Side-chain changes in a minibinder against a winged helix-turn-helix regulator

The target is a winged helix-turn-helix transcriptional regulator from a Solirubrobacterales bacterium, possibly a single domain of it: MALPTPLPPELVELITARFKLLSEPMRIRILDQLREGEQSVGGLAEILDTSQQNVSKHLQALYGGGAVSRRKEGNTVFYGIADESLLAMCEVVCDGVEARIAELSQLVSRN

The starting binder has 72 residues: SAQEDFDAAQDLLFALGRLVANYEGEDAEELDEHYNKAYDAHQKLSEDPEDEDAWETFYYYAGKISAILAAN

A model of the two together, with the target as the first chain:
């Protein structure tokens, strides 16, 4: 769907909140790892080489923003991707970064 | 029941974790420290929900987080 013109203030705030959710490197790393399947806090902390406490608080931010799902199994909580659009946003950003790197590489190679 | 108390504490821990993770104020490092201690106490409660020292520690640090957030 095309973006309305001008953007309503409410939509601007919603879009801003989506980008703010991804403004932490740990949150992107968590989402990237969850593409491979559900993980517990302990599993993520081990894979990402960080504390369980750090993973836990970022998972709650992601859950509150609708990015991940939670499933309890006994006292253990497993998380999975709930919103594919956030990683799609990351892909668009990566395409732009790759284009910028390619441009810079051509300038350097001129000399 | 002990399980109901544990589940309620888990809900509180999750709510506080979201707020701490999104906090951008001057108290961010202090909030992280309090969250870490509340999290560790809650982990002990998953192993033994009758651990009175762990309950005291959990609510002490959850209270400190709540007080800082309410002051803002």
């Amino acid at each position: 769907m095309a973006l309305p013109t001008p953007l309503p203030p409410e939509l601007v705030e919603l879009i801003t909140a989506r980008f703010k959710l991804l403004s932490e490197p740990m949150r992107i790393r968590i989402l990237d790892q969850l593409r491979e399947g559900e993980q517990s806090v302990g599993g993520l902390a081990e894979i990402l080489d960080t504390s369980q406490q750090n993973v836990s608080k970022h998972l709650q931010a992601l859950y509150g923003g609708g990015a991940v799902s939670r499933r309890k199994e006994g006292n253990t909580v497993f998380y999975g991707i709930a919103d594919e659009s956030l990683l799609a946003m990351c892909e668009v950003v990566c395409d732009g970064v790759e284009a910028r790197i390619a441009e810079l590489s051509q300038l350097v190679s001129r000399n | 029941s002990a399980q109901e108390d544990f589940d309620a504490a888990q809900d509180l821990l999750f709510a506080l974790g979201r707020l701490v993770a999104n906090y951008e104020g001057e108290d961010a490092e202090e909030l992280d420290e309090h969250y870490n201690k509340a999290y560790d106490a809650h982990q002990k409660l998953s192993e033994d929900p009758e651990d009175e020292d762990a309950w005291e520690t959990f609510y002490y640090y959850a209270g400190k987080i709540s007080a800082i957030l309410a002051a803002n």

The site is largely helical, centered on the target's Gln52, Gln53, Ser56, Lys57 and Gln60. It extends to Arg27 in another helix, Arg70 and Lys72 on a strand, and Asn75 in a loop. The binder meets this surface with its first two helices. Every structure and binding outcome described here is a computational prediction, not a measurement.

Each step alters the parent sequence, meaning the best binder up to that point.

Step 1 is Phe14Tyr, in helix 1, where the phenylalanine rests against the target's Gln60 and Arg70. The variant is predicted to bind far worse, and cannot be placed on the target with confidence. Tyrosine adds only a hydroxyl, which suggests that the tip of the ring has little room or no partner for a polar group.

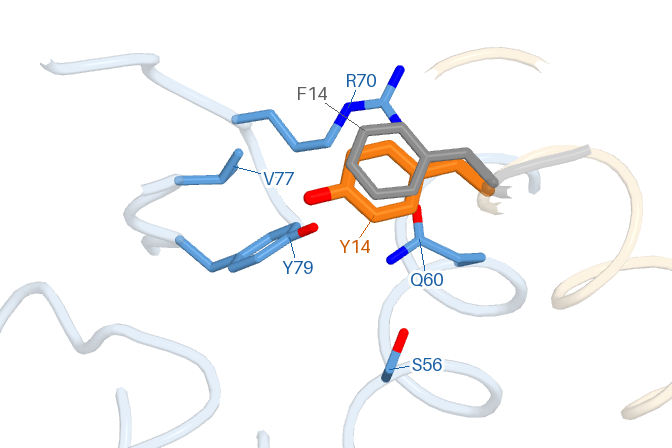
Phe14Tyr near the target's Gln60, Arg70 and Val77, overlaid on the parent's pose, with the old side chain in gray, the new one in orange and target residues in blue. Dashes in these pictures mark polar contacts in a single prediction; the description keeps to bonds found in a majority of the models.

Step 2 makes Gly17Trp at a helix 1 glycine that only grazes the target's Lys57 and Gln60. This is predicted to destabilize the complex severely. No reliable pose emerges, probably because the helix lies too close to the target here to admit an indole ring.

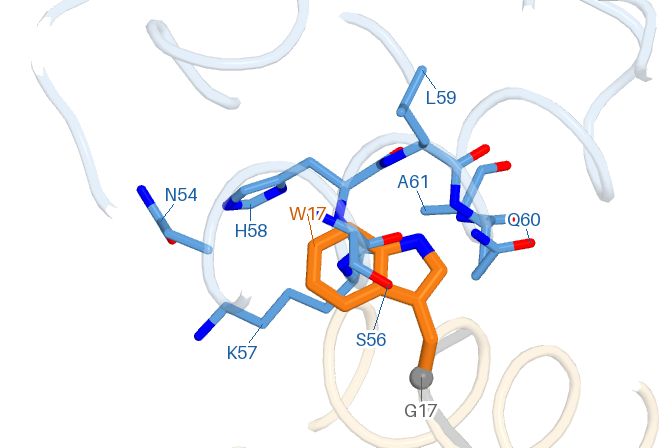
Gly17Trp overlaid on the parent's pose, with target residues including Lys57, Gln60 and Ala61.

Step 3 combines Asp7Phe + Asp40His. Asp7, in helix 1, forms a salt bridge with the target's Lys72, and Asp40, in helix 2, hydrogen bonds to its Gln53. The pair is predicted to bind far worse, leaving the binding mode uncertain. Losing either polar contact could be responsible, and the two changes cannot be separated.

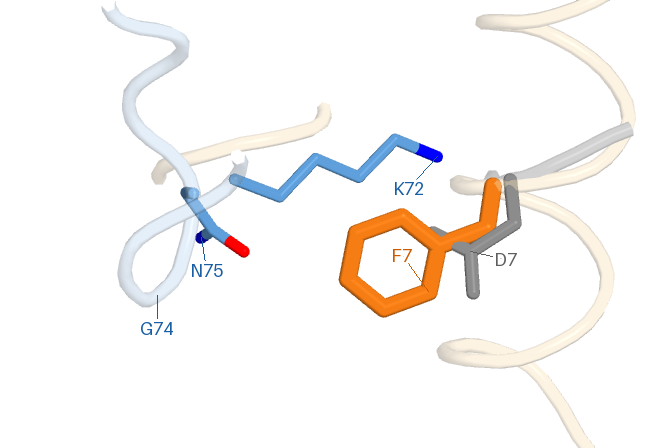
Asp7Phe beside the target's Lys72, Gly74 and Asn75.

Step 4 is Asp32Asn + Tyr39His, both in helix 2. Asp32 pairs with the charge of the target's Lys57, while Tyr39 lies across its Gln52, Gln53 and Ser56 and hydrogen bonds to Gln52. Together the changes are predicted to destabilize the complex greatly, and no dependable structure results. Asparagine cannot form a salt bridge and histidine offers a smaller, more polar ring, so either may contribute.

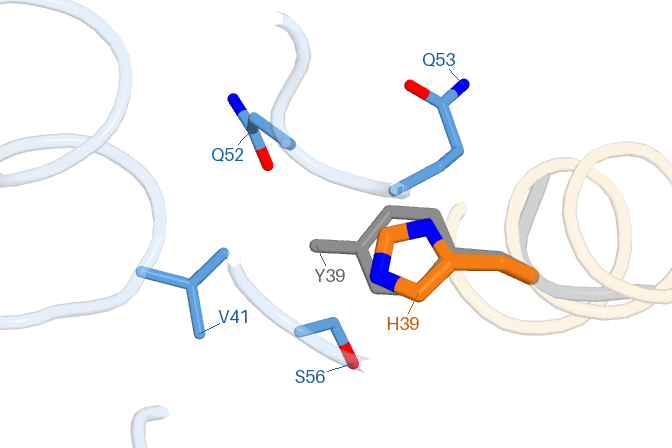
Tyr39His overlaid on the parent's pose, near the target's Gln52, Gln53 and Ser56.

In step 5, Phe14Leu replaces the ring that contacts the target's Gln60 and Arg70. Binding is predicted to be much worse, with no trustworthy placement of the binder. Hydrophobicity alone seems insufficient, perhaps because a branched side chain cannot reproduce the flat face of a ring.

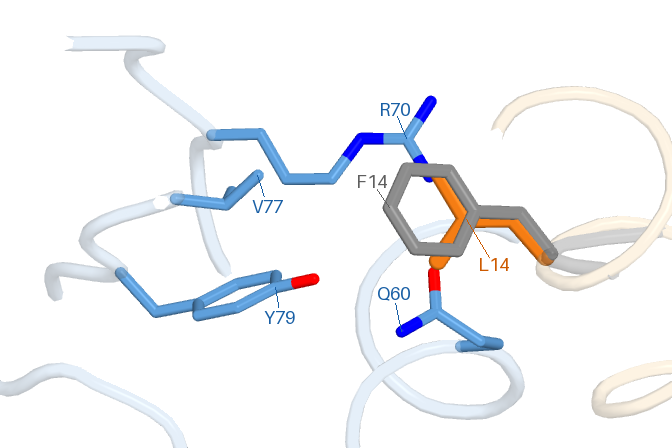
Phe14Leu overlaid on the parent's pose, among the target's Gln60, Arg70, Val77 and Tyr79.

Step 6, Asp48Asn, neutralizes a binder loop residue that has no lasting contact with the target. The variant is predicted to bind about as well as the parent sequence, and is not kept. Asn48 also stays out of the interface, which likely explains the indifference. The binder's Phe14 picks up a contact with the target's Val77, without evident benefit.

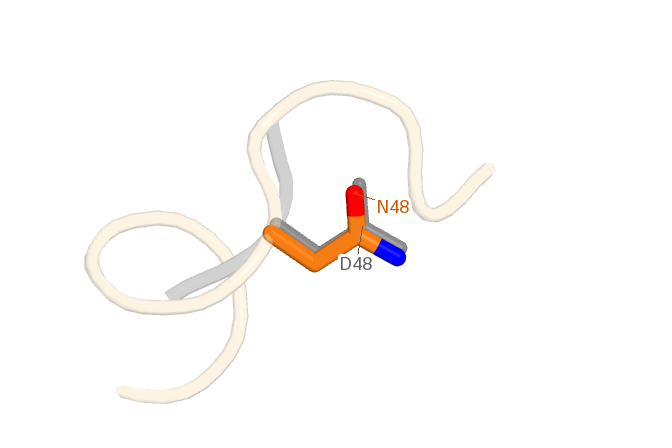
Asp48Asn, with no target residue near enough to be drawn.

Step 7 is Arg18Lys, in helix 1, where the arginine lies along the target's Gln60, Ala61 and Gly64. The change is predicted to destabilize the complex sharply. With no reliable pose, contacts cannot explain this. Keeping the positive charge is evidently not enough, and lysine's more concentrated charge may sit poorly near the target's Lys57.

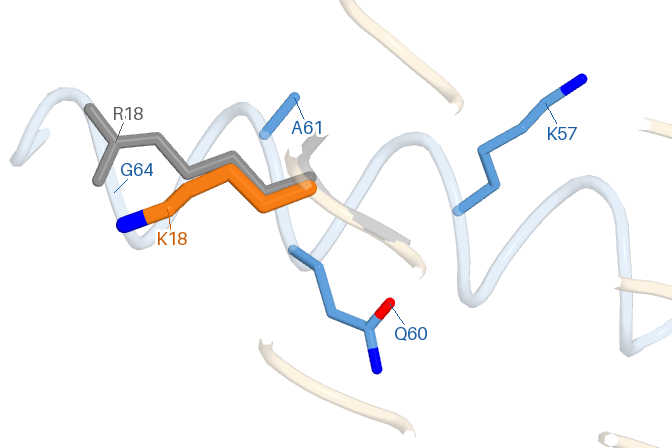
Arg18Lys with the target's Lys57, Gln60, Ala61 and Gly64.

Step 8, Phe14Glu, puts an acid in place of the ring against the target's Gln60 and Arg70. This variant is predicted to bind far worse, and its position on the target is unresolved. Glutamate could in principle pair with Arg70, but any such attraction apparently fails to make up for the lost packing.

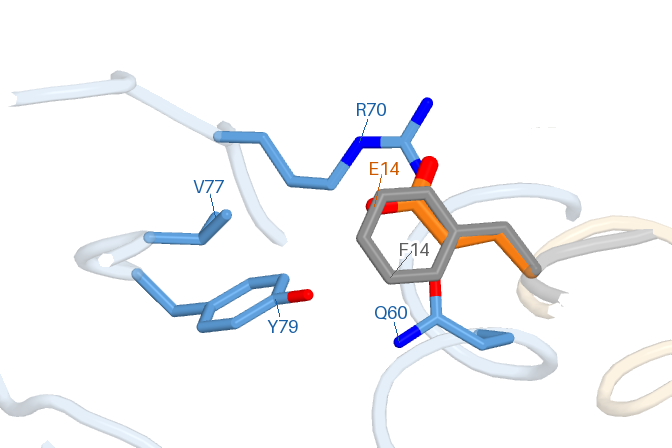
Phe14Glu overlaid on the parent's pose, near the target's Gln60, Arg70, Val77 and Tyr79.

Step 9 brings Lys37Glu + Tyr39Phe to helix 2. Lys37 makes no persistent target contact, while Tyr39 covers the target's Gln52, Gln53 and Ser56 and hydrogen bonds to Gln52. The pair is predicted to stabilize the complex, and both changes enter the parent sequence. Phe39 keeps the packing without the hydrogen bond, and the binder's Gln43 now bonds to the target's Gln52. Removing the hydroxyl may free that glutamine for a better partner. Glu37 remains outside the interface, although its negative charge could suit a site rich in lysine and arginine from a distance. Neither change is tested alone, so neither can take the credit.

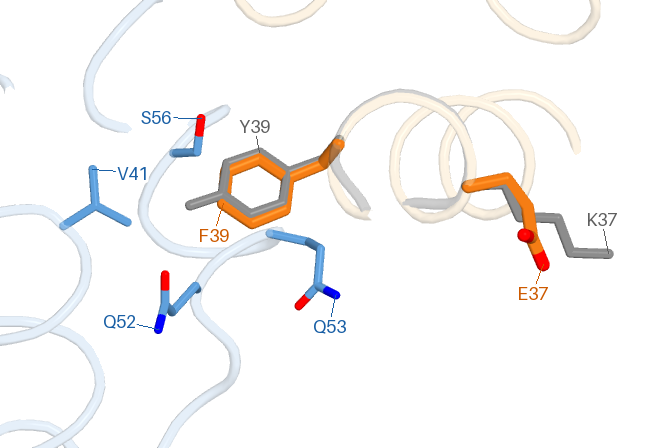
Lys37Glu + Tyr39Phe, with the target's Val41, Gln52, Gln53 and Ser56.

Step 10 is Phe14His. In the new parent sequence, Phe14 touches the target's Val77 as well as Gln60 and Arg70. A large destabilization of the complex is predicted, with no well-defined pose. Histidine is flat and aromatic but smaller and more polar. Taken with tyrosine, leucine and glutamate, it suggests that this spot needs both the shape and the nonpolar character of phenylalanine.

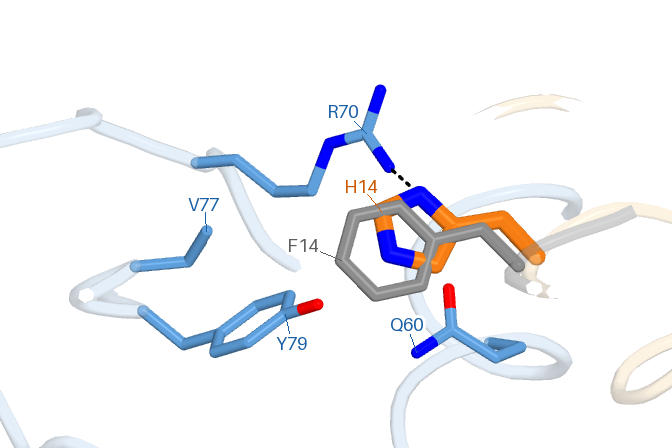
Phe14His among the target's Gln60, Arg70, Val77 and Tyr79.

Step 11, Asp40Gln, alters the helix 2 residue that hydrogen bonds to the target's Gln53. The variant is predicted to bind worse. Gln40 only brushes Gln53 and the bond is gone, so the short, charged aspartate is probably better placed to accept it than a longer, neutral amide.

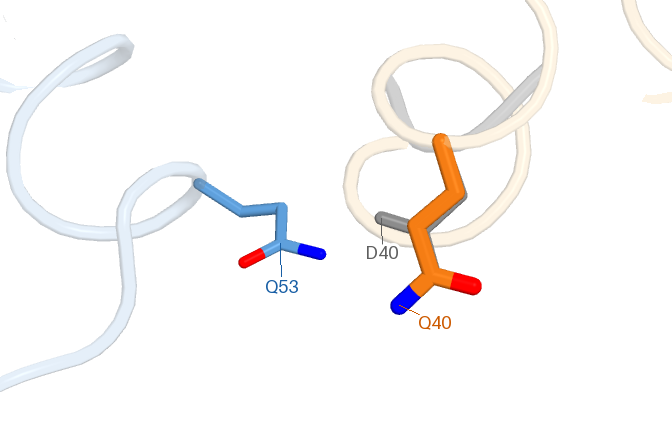
Asp40Gln next to the target's Gln53.

Step 12 is Ala21Arg + Tyr35Ile. Ala21, in helix 1, sits against the target's Lys57 and hydrogen bonds through its backbone to the target's Arg27. Tyr35, in helix 2, contacts the target's Gln53, Ser56 and Lys57 and hydrogen bonds to Ser56. The combination is predicted to bind much worse and yields no convincing pose. Arginine may crowd and repel its basic neighbors, and isoleucine lacks both ring and hydroxyl, but the share of each is unknown.

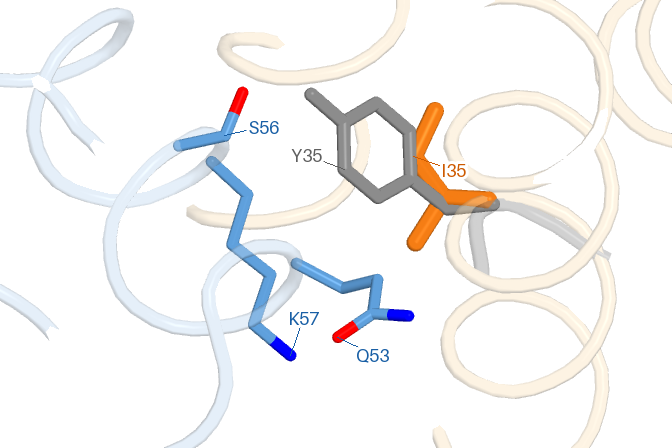
Tyr35Ile overlaid on the parent's pose, with the target's Gln53, Ser56 and Lys57.

In step 13, Arg18Glu reverses the charge of the side chain lying along the target's Gln60, Ala61 and Gly64. The variant is predicted to bind better and becomes the parent sequence. Glu18 still rests on Gln60 and Ala61 but no longer reaches Gly64, and the binder's Tyr35 loses contact with the target's Gln53. Packing therefore does not explain the gain. Electrostatics may, since an acid near the target's Lys57 would fit the order of glutamate over arginine and lysine, though Glu18 forms no salt bridge in the model.

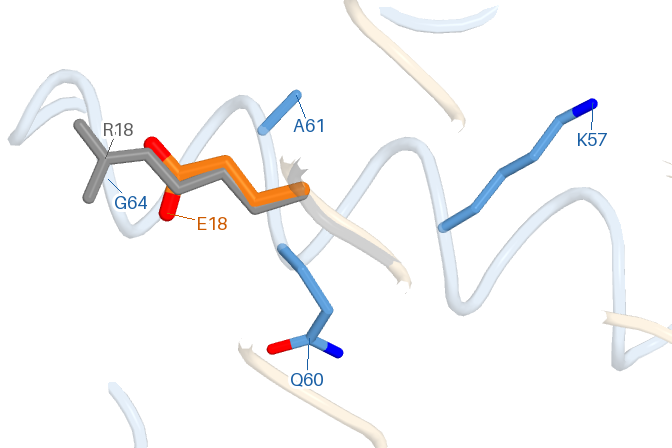
Arg18Glu with the target's Lys57, Gln60, Ala61 and Gly64.

Step 14, Asp40Tyr, exchanges the aspartate bonded to the target's Gln53 for an aromatic residue. The change is predicted to destabilize the complex. Tyr40 finds no consistent contact. Elsewhere, the binder's Asp7 regains a salt bridge to the target's Lys72 that the parent sequence lacks, and its Tyr35 touches Gln53 again, but these do not compensate. As with glutamine, the likely cost is the lost hydrogen bond, perhaps along with the negative charge.

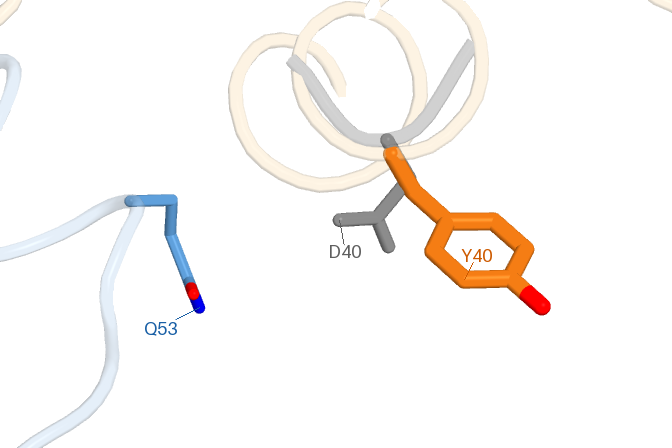
Asp40Tyr next to the target's Gln53.

Step 15 is Gln43Tyr + Ser46Lys, toward the end of helix 2. Gln43 hydrogen bonds to the target's Gln52, and Ser46 has a backbone hydrogen bond with its Asn75. The pair is predicted to bind far worse. Tyr43 scarcely reaches Gln52, and Lys46 leans on Asn75 without the bond, while the binder's Tyr35 recovers its contact with the target's Gln53. The missing hydrogen bonds and added positive charge are plausible causes, but neither change can be singled out.

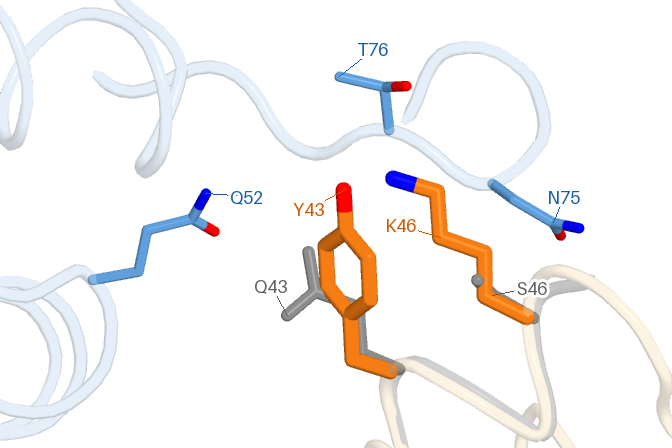
Gln43Tyr + Ser46Lys, with the target's Gln52, Asn75 and Thr76.

Step 16, Ala21Asp, places an acid where alanine touches the target's Lys57 and bonds through its backbone to the target's Arg27. This is predicted to destabilize the complex heavily, and the binder has no reliable placement. Although the neighbors are positive, the fit may be too tight for a larger side chain that must shed water to enter.

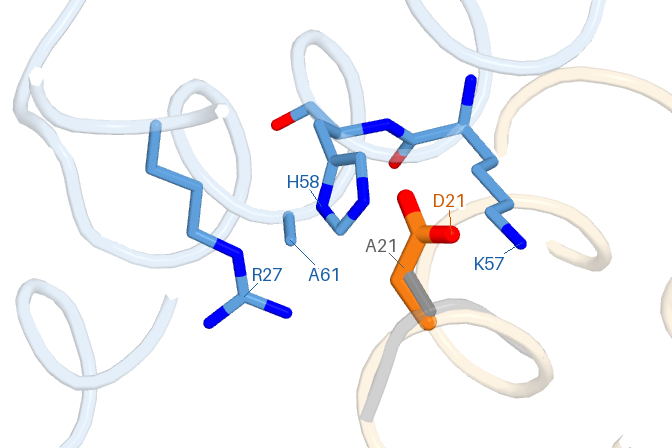
Ala21Asp overlaid on the parent's pose, near the target's Arg27, Lys57, His58 and Ala61.

The best design carries Arg18Glu + Lys37Glu + Tyr39Phe and is predicted to bind far better than the starting binder, with a confidently modelled interface: SAQEDFDAAQDLLFALGELVANYEGEDAEELDEHYNEAFDAHQKLSEDPEDEDAWETFYYYAGKISAILAAN

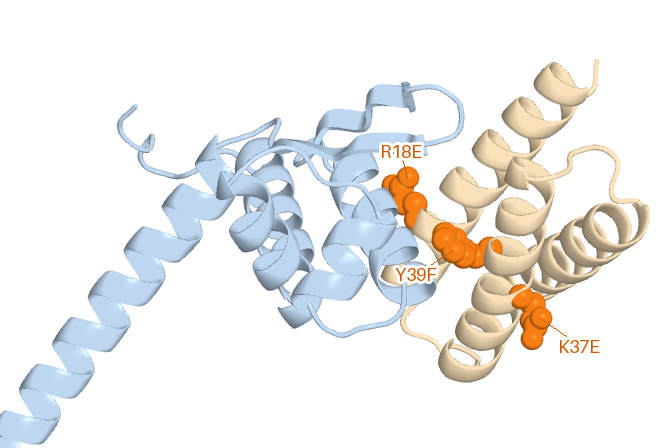
The whole final complex, with the target in pale blue, the binder in pale orange and the side chains that differ from the start as orange spheres.

Against this target, the predictions favor aromatic packing surrounded by hydrogen bonds and acidic side chains. On binder helix 1, they favor phenylalanine at 14 against the target's Gln60, Arg70 and Val77, small residues at 17 and 21 near its Lys57, and glutamate over a basic residue at 18. On helix 2, the favored design has Tyr35 and Phe39 covering the target's surface from Gln52 to Lys57, with Asp32 pairing with that lysine. The binder's Asp40 and Gln43 hydrogen bond to the target's Gln53 and Gln52, respectively. Of these helix 2 positions, only 40 is tested alone.

At the edges of the modelled interface, the binder's Gln10 bonds to the target's Lys72, its Asn22 to Arg27 and its Ser46 to Asn75, while its Glu24 forms a salt bridge with the target's Lys20. The predictions argue against replacing Phe14 even with close relatives, adding bulk at 17 or 21, placing lysine at 18, or giving up the short acid at 40. Negative charge appears to suit the site only where it does not displace the ring at 14 or intrude on a close fit.